The target is a bacterial response regulator.

Target sequence: MPKNIMIIDDEEDIRTYLMAVLEDNGFQTCTPAPEENVMDALQREQPDLVLLDIMMPQRSGISIFRDLRNTAEIEHVPVALISGIEKATGFFDGEIMPLLEGTDLTPPDGFIEKPIRIGQLLAVVEKILETKGEKGEFSD

Starting nanobody binder, numbered sequentially along the chain: QVQLQESGGGLVQPGGSLRLSCAASGSLIDNYVVGWYRQPPGKQREWVATIFLADSTNYADSVKGRFAISRDNAKNTVYLQMNDLKPEDTAVYYCNARRGRVESWGQGTQVTVSS

Predicted complex (target, then binder):
């Protein structure tokens, strides 16, 4: 079965680009519907991996990550964070782990910096899915 | 379950360099998100650097440009190269490996930067 990858990014051009690249490489993709609550989309779609932009102007990507990790049905879903806005020198160059400090949350599995290069994107996605796909053998 | 052992700490003068090692056994370190943390004297443990799956990295602002985290899968080891060391870098350094909810910590290695 093709793995289903949810893309959470406010920029339509980025979403379209990522969907095209991933689908060309044998993955299925999904994204929350316009105006849809992201947590509802996550619970409905049950993706195998989430690509989450942390610097969305209209929504806090870190807040979404925190909510995901605090929701029992989906807290295990692998997440790769995508760094913020690359071109305006407003790039989020900050510390990811302190934003999660003071919580008992499982950290993100991957991290992709903009501008998103196809090679890095596929390497991160494939490694995360390979690691997650081992059922019950992780207890060694 | 992965077991972690830190090494490479020691006493160094300001401006000096050290390379910390986090040697893994019992599992392949390539399958873990690995972080370095440090606990300065009398302070809470703080995050230093992380190497994610497929080897992307992120660093605390206080160490950017001075520290570099890397992974050598052939030796099943993660490194922290620390350059231009400062007295405020003095701490016990710990490595942490996480795969989903499975987490392992090393026992730590002391780094002391003193003039």
């Amino acid at each position: 079965m093709p793995k289903n990858i949810m893309i959470i990014d406010d920029e339509e051009d980025i979403r379209t680009y990522l969907m095209a690249v991933l689908e060309d490489n044998g993955f299925q993709t999904c994204t929350p519907a316009p105006e849809e609550n992201v947590m509802d989309a996550l619970q409905r779609e049950q993706p195998d991996l989430v690509l989450l932009d942390i610097m969305m102007p209209q929504r806090s990507g870190i807040s979404i990550f925190r909510d995901l990790r605090n929701t029992a049905e989906i807290e295990h879903v692998p997440v790769a964070l995508i760094s913020g806005i690359e071109k305006a020198t407003g790039f989020f160059d900050g510390e990811i782990m302190p934003l999660l400090e003071g919580t008992d949350l499982t950290p993100p599995d991957g991290f992709i910096e903009k501008p998103i290069r196809i090679g890095q994107l596929l390497a991160v996605v494939e490694k995360i899915l390979e690691t997650k796909g081992e059922k019950g053998e992780f207890s060694d | 379950q992965v077991q972690l052992q830190e090494s490479g700490g020691g006493l160094v003068q300001p401006g000096g360099s050290l390379r910390l090692s986090c040697a893994a056994s019992g599992s392949l370190i390539d399958n873990y998100v690995v972080g370095w943390y440090r606990q300065p004297p009398g302070k809470q443990r703080e995050w230093v650097a992380t190497i994610f799956l497929a080897d992307s990295t992120n660093y605390a602002d206080s160490v950017k440009g001075r520290f570099a985290i890397s992974r050598d899968n052939a030796k099943n080891t993660v490194y922290l190269q620390m350059n231009d060391l400062k007295p405020e870098d003095t701490a016990v350094y710990y490595c942490n490996a996480r795969r989903g909810r499975v987490e392992s910590w090393g026992q730590g290695t002391q780094v002391t930067v003193s003039s």

Every structure and effect described here comes from computational prediction, not measurement.

## Variant 1: V33I, L53K, T57V

In the starting binder, the first baseline, Val33 of CDR1 rests against target Asp109. In CDR2, Leu53 forms a backbone hydrogen bond with that aspartate and touches target Ile128, while Thr57 grazes target Phe111. In the V33I, L53K, T57V variant, predicted binding is far weaker than in the baseline. No reliable pose emerges. A lysine may be unwelcome beside the nonpolar Ile128, but the edits cannot be separated.

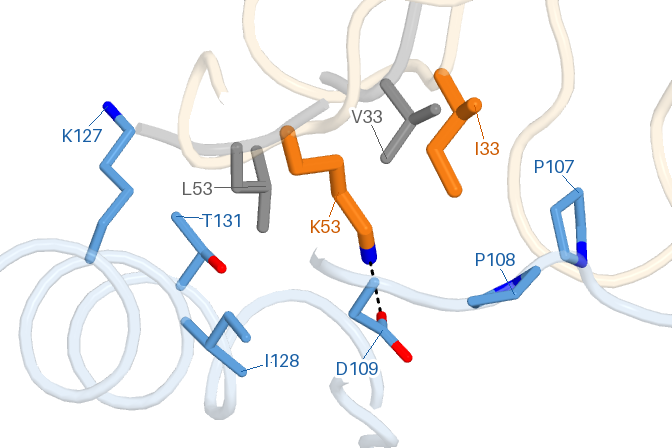
L53K and V33I, with old side chains in gray, new ones in orange, and target residues including Asp109 and Ile128 in blue. Only one of the repeated predictions is pictured each time, with dashes for its possible hydrogen bonds; the text goes by what most predictions agree on, which may be fewer bonds.

## Variant 2: F52I

Phe52, in CDR2, lies across target Pro108, Asp109, Gly110 and Phe111. Computationally, the binder carrying F52I compares very unfavorably with the baseline. It cannot be placed with confidence. Glycine leaves the target backbone exposed, and a flat ring probably covers such a surface better than a shorter, branched side chain.

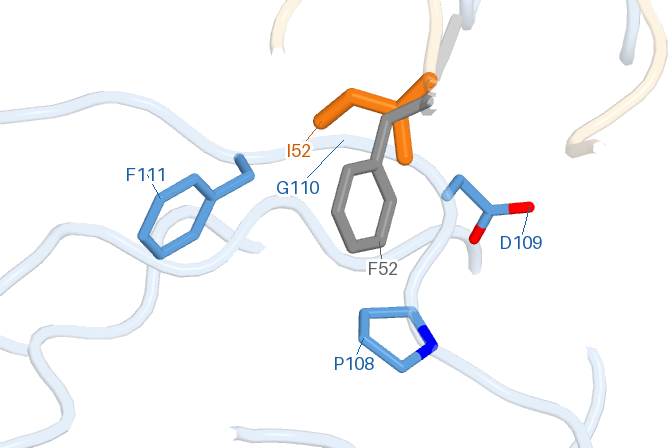
F52I laid onto the baseline pose, beside target Pro108 to Phe111.

## Variant 3: N58Y

Binder Asn58, in CDR2, only brushes target Gly94, Glu95, Ile96 and Phe111. If N58Y is introduced, the predicted result is impaired binding. The tyrosine meets target Lys87, Phe92 and Phe111, but the pose shifts. Binder Arg99 gains hydrogen bonds, while binder Asn31 loses its bond to target Lys127. Accommodating the large ring may cost more than its contacts return.

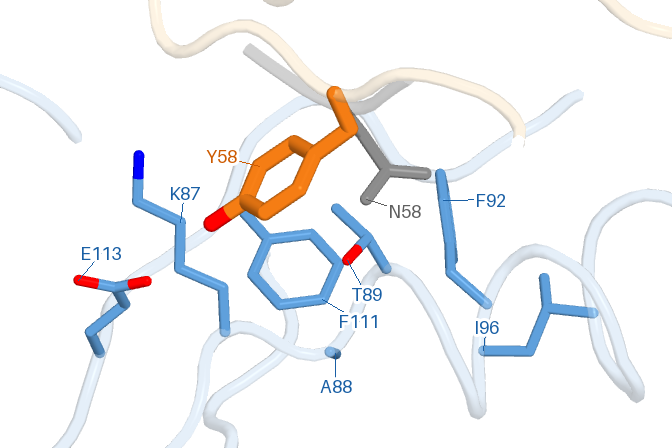
N58Y among target Lys87, Phe92 and Phe111.

## Variant 4: R98N, E103K

In CDR3, Arg98 leans on target Pro107, and Glu103 has no steady partner. In the R98N, E103K variant, the modelled interaction is stronger than in the baseline, and both edits are carried forward.

Asn98 keeps the proline contact, and Lys103 skims target Thr103, Asp104 and Leu105. The pose shifts, bringing binder Trp47 and Phe52 onto target Phe92. Replacing a negative charge with a positive one near Asp104 plausibly helps, although neither edit is tested alone.

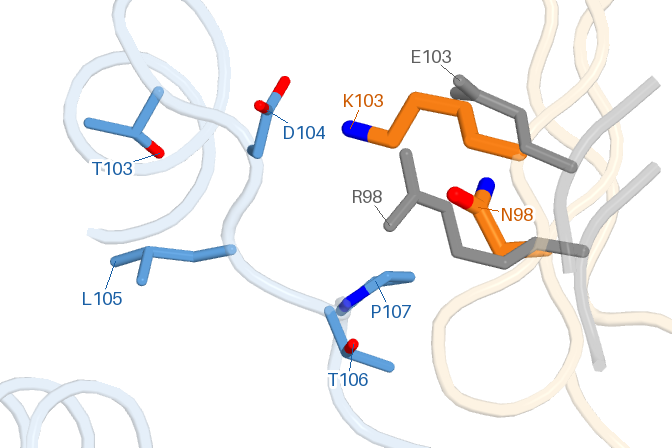
R98N and E103K along target Thr103 to Pro107.

## Variant 5: A54Y

Ala54, in CDR2, sits against target Val124 and Lys127. The binder carrying A54Y is computed to bind much less favorably than the baseline. No dependable arrangement is found, which suggests that the space against this target helix admits a methyl group but not an aromatic ring.

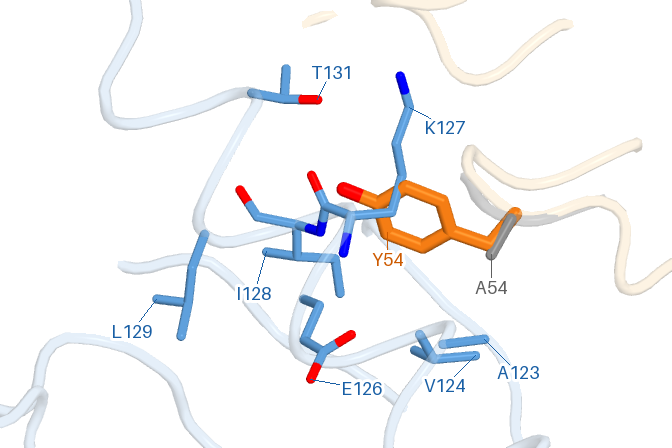
A54Y laid onto the baseline pose, near target Val124 and Lys127.

## Variant 6: D30S, F52R, L53I

Binder Asp30, in CDR1, forms a salt bridge with target Lys127. Binder Phe52 covers target Phe92 and Pro108 to Phe111, and its neighbor Leu53 contacts target Asp109, Ile128 and Thr131. If D30S, F52R and L53I are introduced, the forecast is severe impairment. The pose is uncertain. Losing the ring could suffice, given variant 2, though the removed negative charge may also matter.

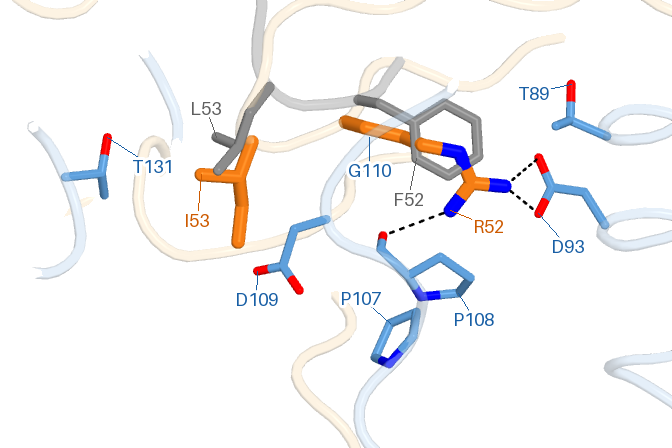
F52R and L53I with target Asp93, Asp109 and Thr131.

## Variant 7: R101S

Arg101, in CDR3, forms a salt bridge with target Glu75. In the R101S variant, predicted binding is about as strong as in the baseline, which stays unchanged. Serine makes only glancing contact with target His76 and Thr106. The bridge apparently adds little, perhaps because water competes for both charges.

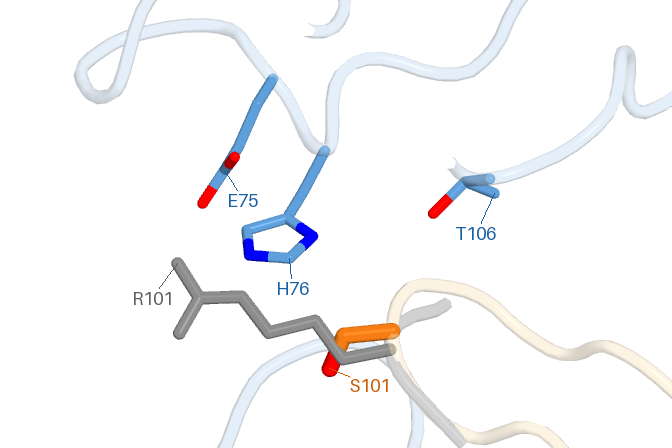
R101S near target Glu75, His76 and Thr106.

## Variant 8: D30E, S56G, R101L

Binder Asp30 and Arg101 pair with target Lys127 and Glu75, respectively, while Ser56 of CDR2 touches target Phe111 and hydrogen-bonds to its backbone. Computationally, the binder carrying D30E, S56G and R101L compares favorably with the baseline and replaces it.

Glu30 preserves the salt bridge, Gly56 gives up the hydrogen bond, and Leu101 rests against Glu75. The binder also shifts away from target Phe92 toward Glu95 and Pro98. These contacts do not clearly explain the gain, and no single edit can be credited.

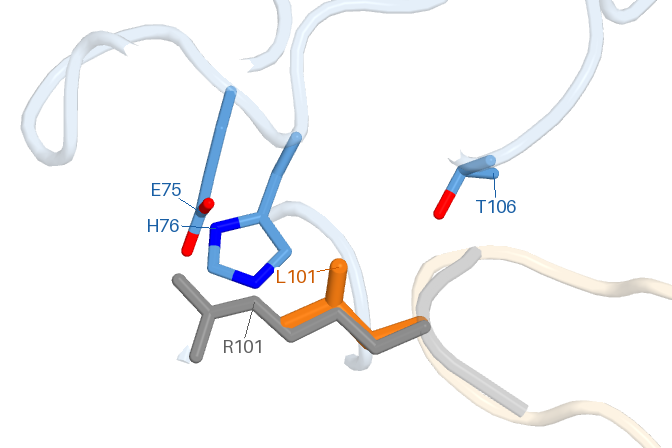
R101L beside target Glu75, His76 and Thr106.

## Variant 9: R99N

Arg99, in CDR3, hydrogen-bonds to the backbone of target Thr131 and lies against Thr131 and Lys135. If R99N is introduced, binding is expected to suffer greatly. In a shifted pose, Asn99 makes only a backbone hydrogen bond to target Lys132. Arginine's reach probably allows packing and polar contact at the end of this helix that the shorter asparagine cannot reproduce.

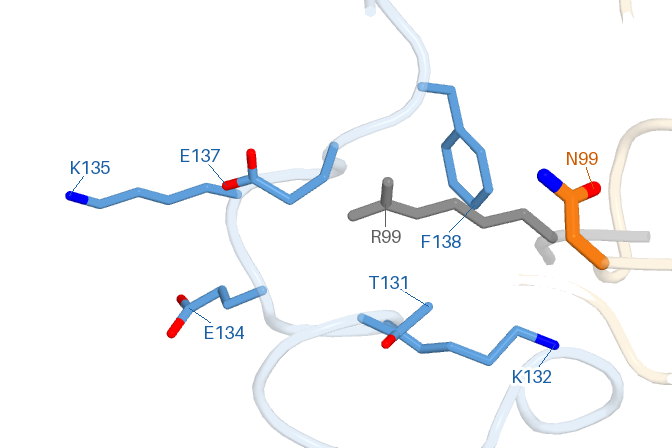
R99N with target Thr131, Lys132 and Lys135.

## Variant 10: E30N, F52L

Binder Glu30 pairs with target Lys127, and binder Phe52 spans target Pro108 to Phe111. In the E30N, F52L variant, the computed interaction is far weaker than in the baseline. Asn30 has a backbone hydrogen bond in place of the salt bridge, Leu52 misses Pro108, and binder Asn31 releases Lys127 as the pose moves. Both the lost charge and the reduced coverage may contribute.

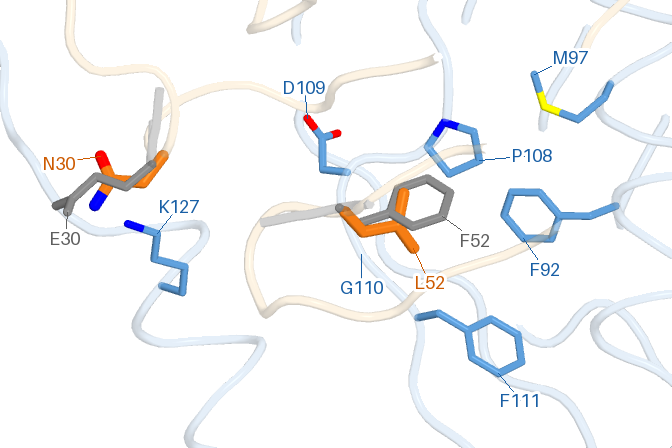
F52L and E30N with target Pro108 to Phe111 and Lys127.

## Variant 11: V33W, T57L, K103M

Binder Val33 touches target Pro107 and Asp109, binder Thr57 grazes target Phe111, and binder Lys103 now forms a salt bridge with target Asp104. The binder carrying V33W, T57L and K103M is predicted to bind far less favorably than the baseline. Its placement is unresolved. Tryptophan may crowd the target loop, and methionine cannot keep the charge pair.

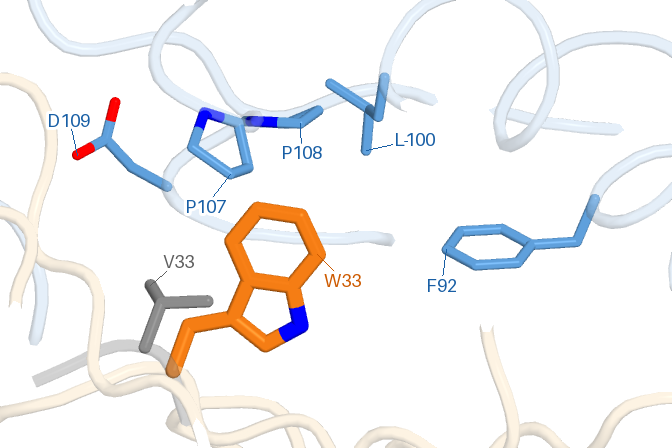
V33W near target Pro107, Pro108 and Asp109.

## Variant 12: F52I, G100Q

Binder Phe52 covers target Pro108 to Phe111, while Gly100 of CDR3 makes a backbone hydrogen bond to target Thr106. If F52I and G100Q are introduced, the prediction is a large loss of binding. No credible pose results. Since F52I alone is similarly damaging in variant 2, little can be inferred about the glutamine.

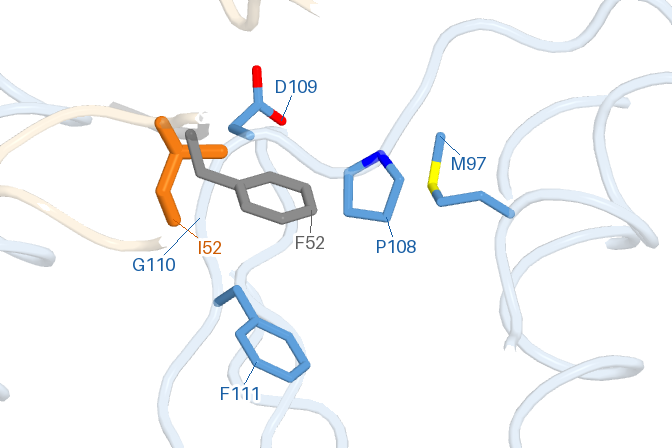
F52I laid onto the baseline pose, with target Met97 and Pro108 to Phe111.

## Variant 13: F52N, Y59R

In CDR2, Phe52 lies on the same target stretch, and Tyr59 lightly touches target Glu95. In the F52N, Y59R variant, modelled binding is much weaker than in the baseline. The complex has no trustworthy geometry. A small polar amide is probably a poor substitute for the ring, though the arginine's share is unknown.

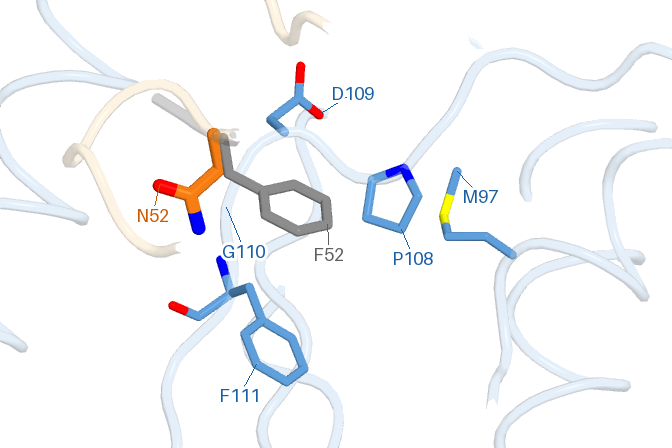
F52N laid onto the baseline pose, with target Met97 and Pro108 to Phe111.

## Variant 14: N31G, F52L, L53I

Binder Asn31 hydrogen-bonds to target Lys127, while binder Phe52 and Leu53 together cover target Pro108 to Phe111, Ile128 and Thr131. Computationally, the binder carrying N31G, F52L and L53I compares very poorly with the baseline.

Gly31 merely brushes Thr131, and Leu52 reaches only target Phe92 and Gly110. Ile53 retains the backbone bond to Asp109 but loses Ile128, and the salt bridge from binder Glu30 disappears. The edits seem to loosen CDR1 and CDR2 together.

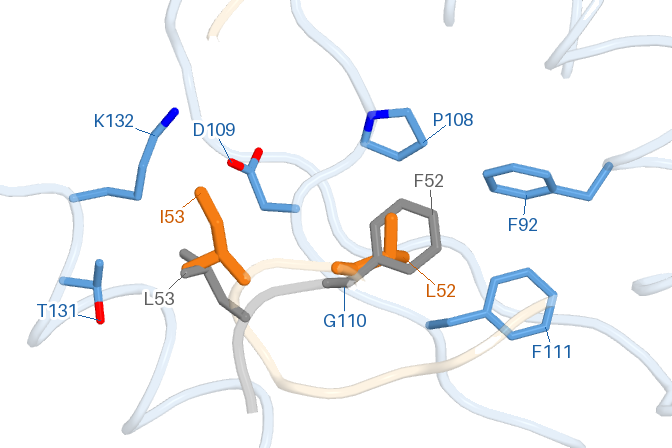
F52L and L53I with target Phe92, Asp109, Gly110 and Thr131.

## Variant 15: N58L

Binder Asn58 now rests against target Phe111. If N58L is introduced, the predicted result is improved binding, and this variant becomes the baseline. Leu58 contacts target Ala88, Phe92 and Phe111. As the pose shifts, binder framework residue Tyr37 reaches target Met97, and binder Trp47 moves onto target Phe92 and Asp93. Leucine likely suits this nonpolar patch better than polar asparagine does, without the bulk of the earlier tyrosine.

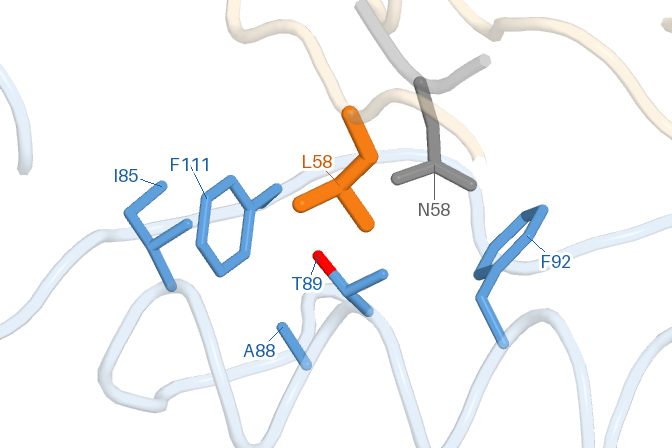
N58L among target Ala88, Phe92 and Phe111.

## Variant 16: L58W, Y59F, G100S

Binder Leu58 occupies that patch, binder Tyr59 grazes target Thr89, and binder Gly100 bonds to target Thr106. In the L58W, Y59F, G100S variant, predicted binding is far weaker than in the baseline. Trp58 trades target Phe111 for Thr89, Phe59 skims target Asp93, and Ser100 touches target Phe138 but loses the backbone bond. Excess bulk at binder position 58 would agree with variant 3, although replacing the glycine may matter as much.

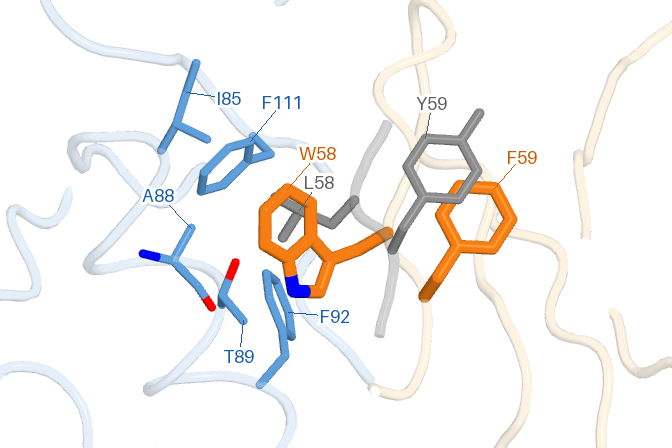
L58W and Y59F with target Ala88, Thr89, Phe92 and Phe111.

## The final design and the target's preferences

The best design is variant 15, which carries D30E, S56G, N58L, R98N, R101L and E103K. Its interface is modelled with confidence, and it is predicted to bind far better than the starting nanobody.

Final sequence: QVQLQESGGGLVQPGGSLRLSCAASGSLIENYVVGWYRQPPGKQREWVATIFLADGTLYADSVKGRFAISRDNAKNTVYLQMNDLKPEDTAVYYCNANRGLVKSWGQGTQVTVSS

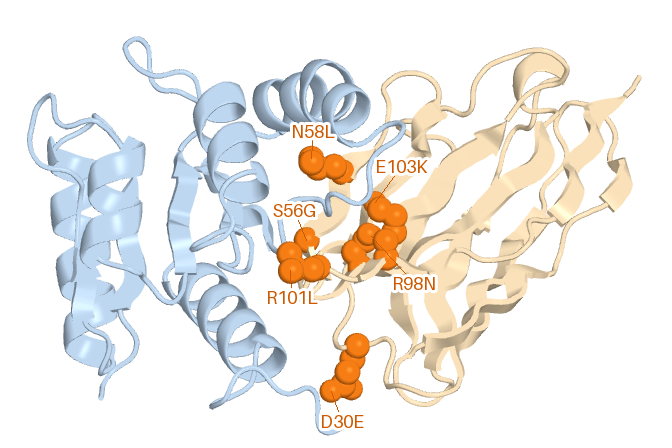
The final complex, with the target in pale blue, the binder in pale orange, and side chains that differ from the start as orange spheres.

The predictions favor a nonpolar CDR2 of closely matched size. Binder Phe52 appears central, laying its ring over target Pro108 to Phe111, and every variant that replaces it fares far worse. Beside it, Leu53 pairs its backbone with target Asp109, and a small Ala54 fits against target Val124. At binder position 58, a medium aliphatic side chain is favored against target Ala88, Phe92 and Phe111, with framework Tyr37 and Trp47 extending the contact to target Met97.

Around this center, the predictions favor a long Arg99 reaching target Thr131. Less certainly, since the evidence comes from combined edits, they favor an acid at binder position 30 facing target Lys127, Gly100 against target Thr106, and Asn98 with Lys103 along the same target loop. Binder position 101 needs no charge. They disfavor aromatic bulk at binder positions 54 and 58, and possibly 33, as well as shortening Arg99 or removing the ring of Phe52.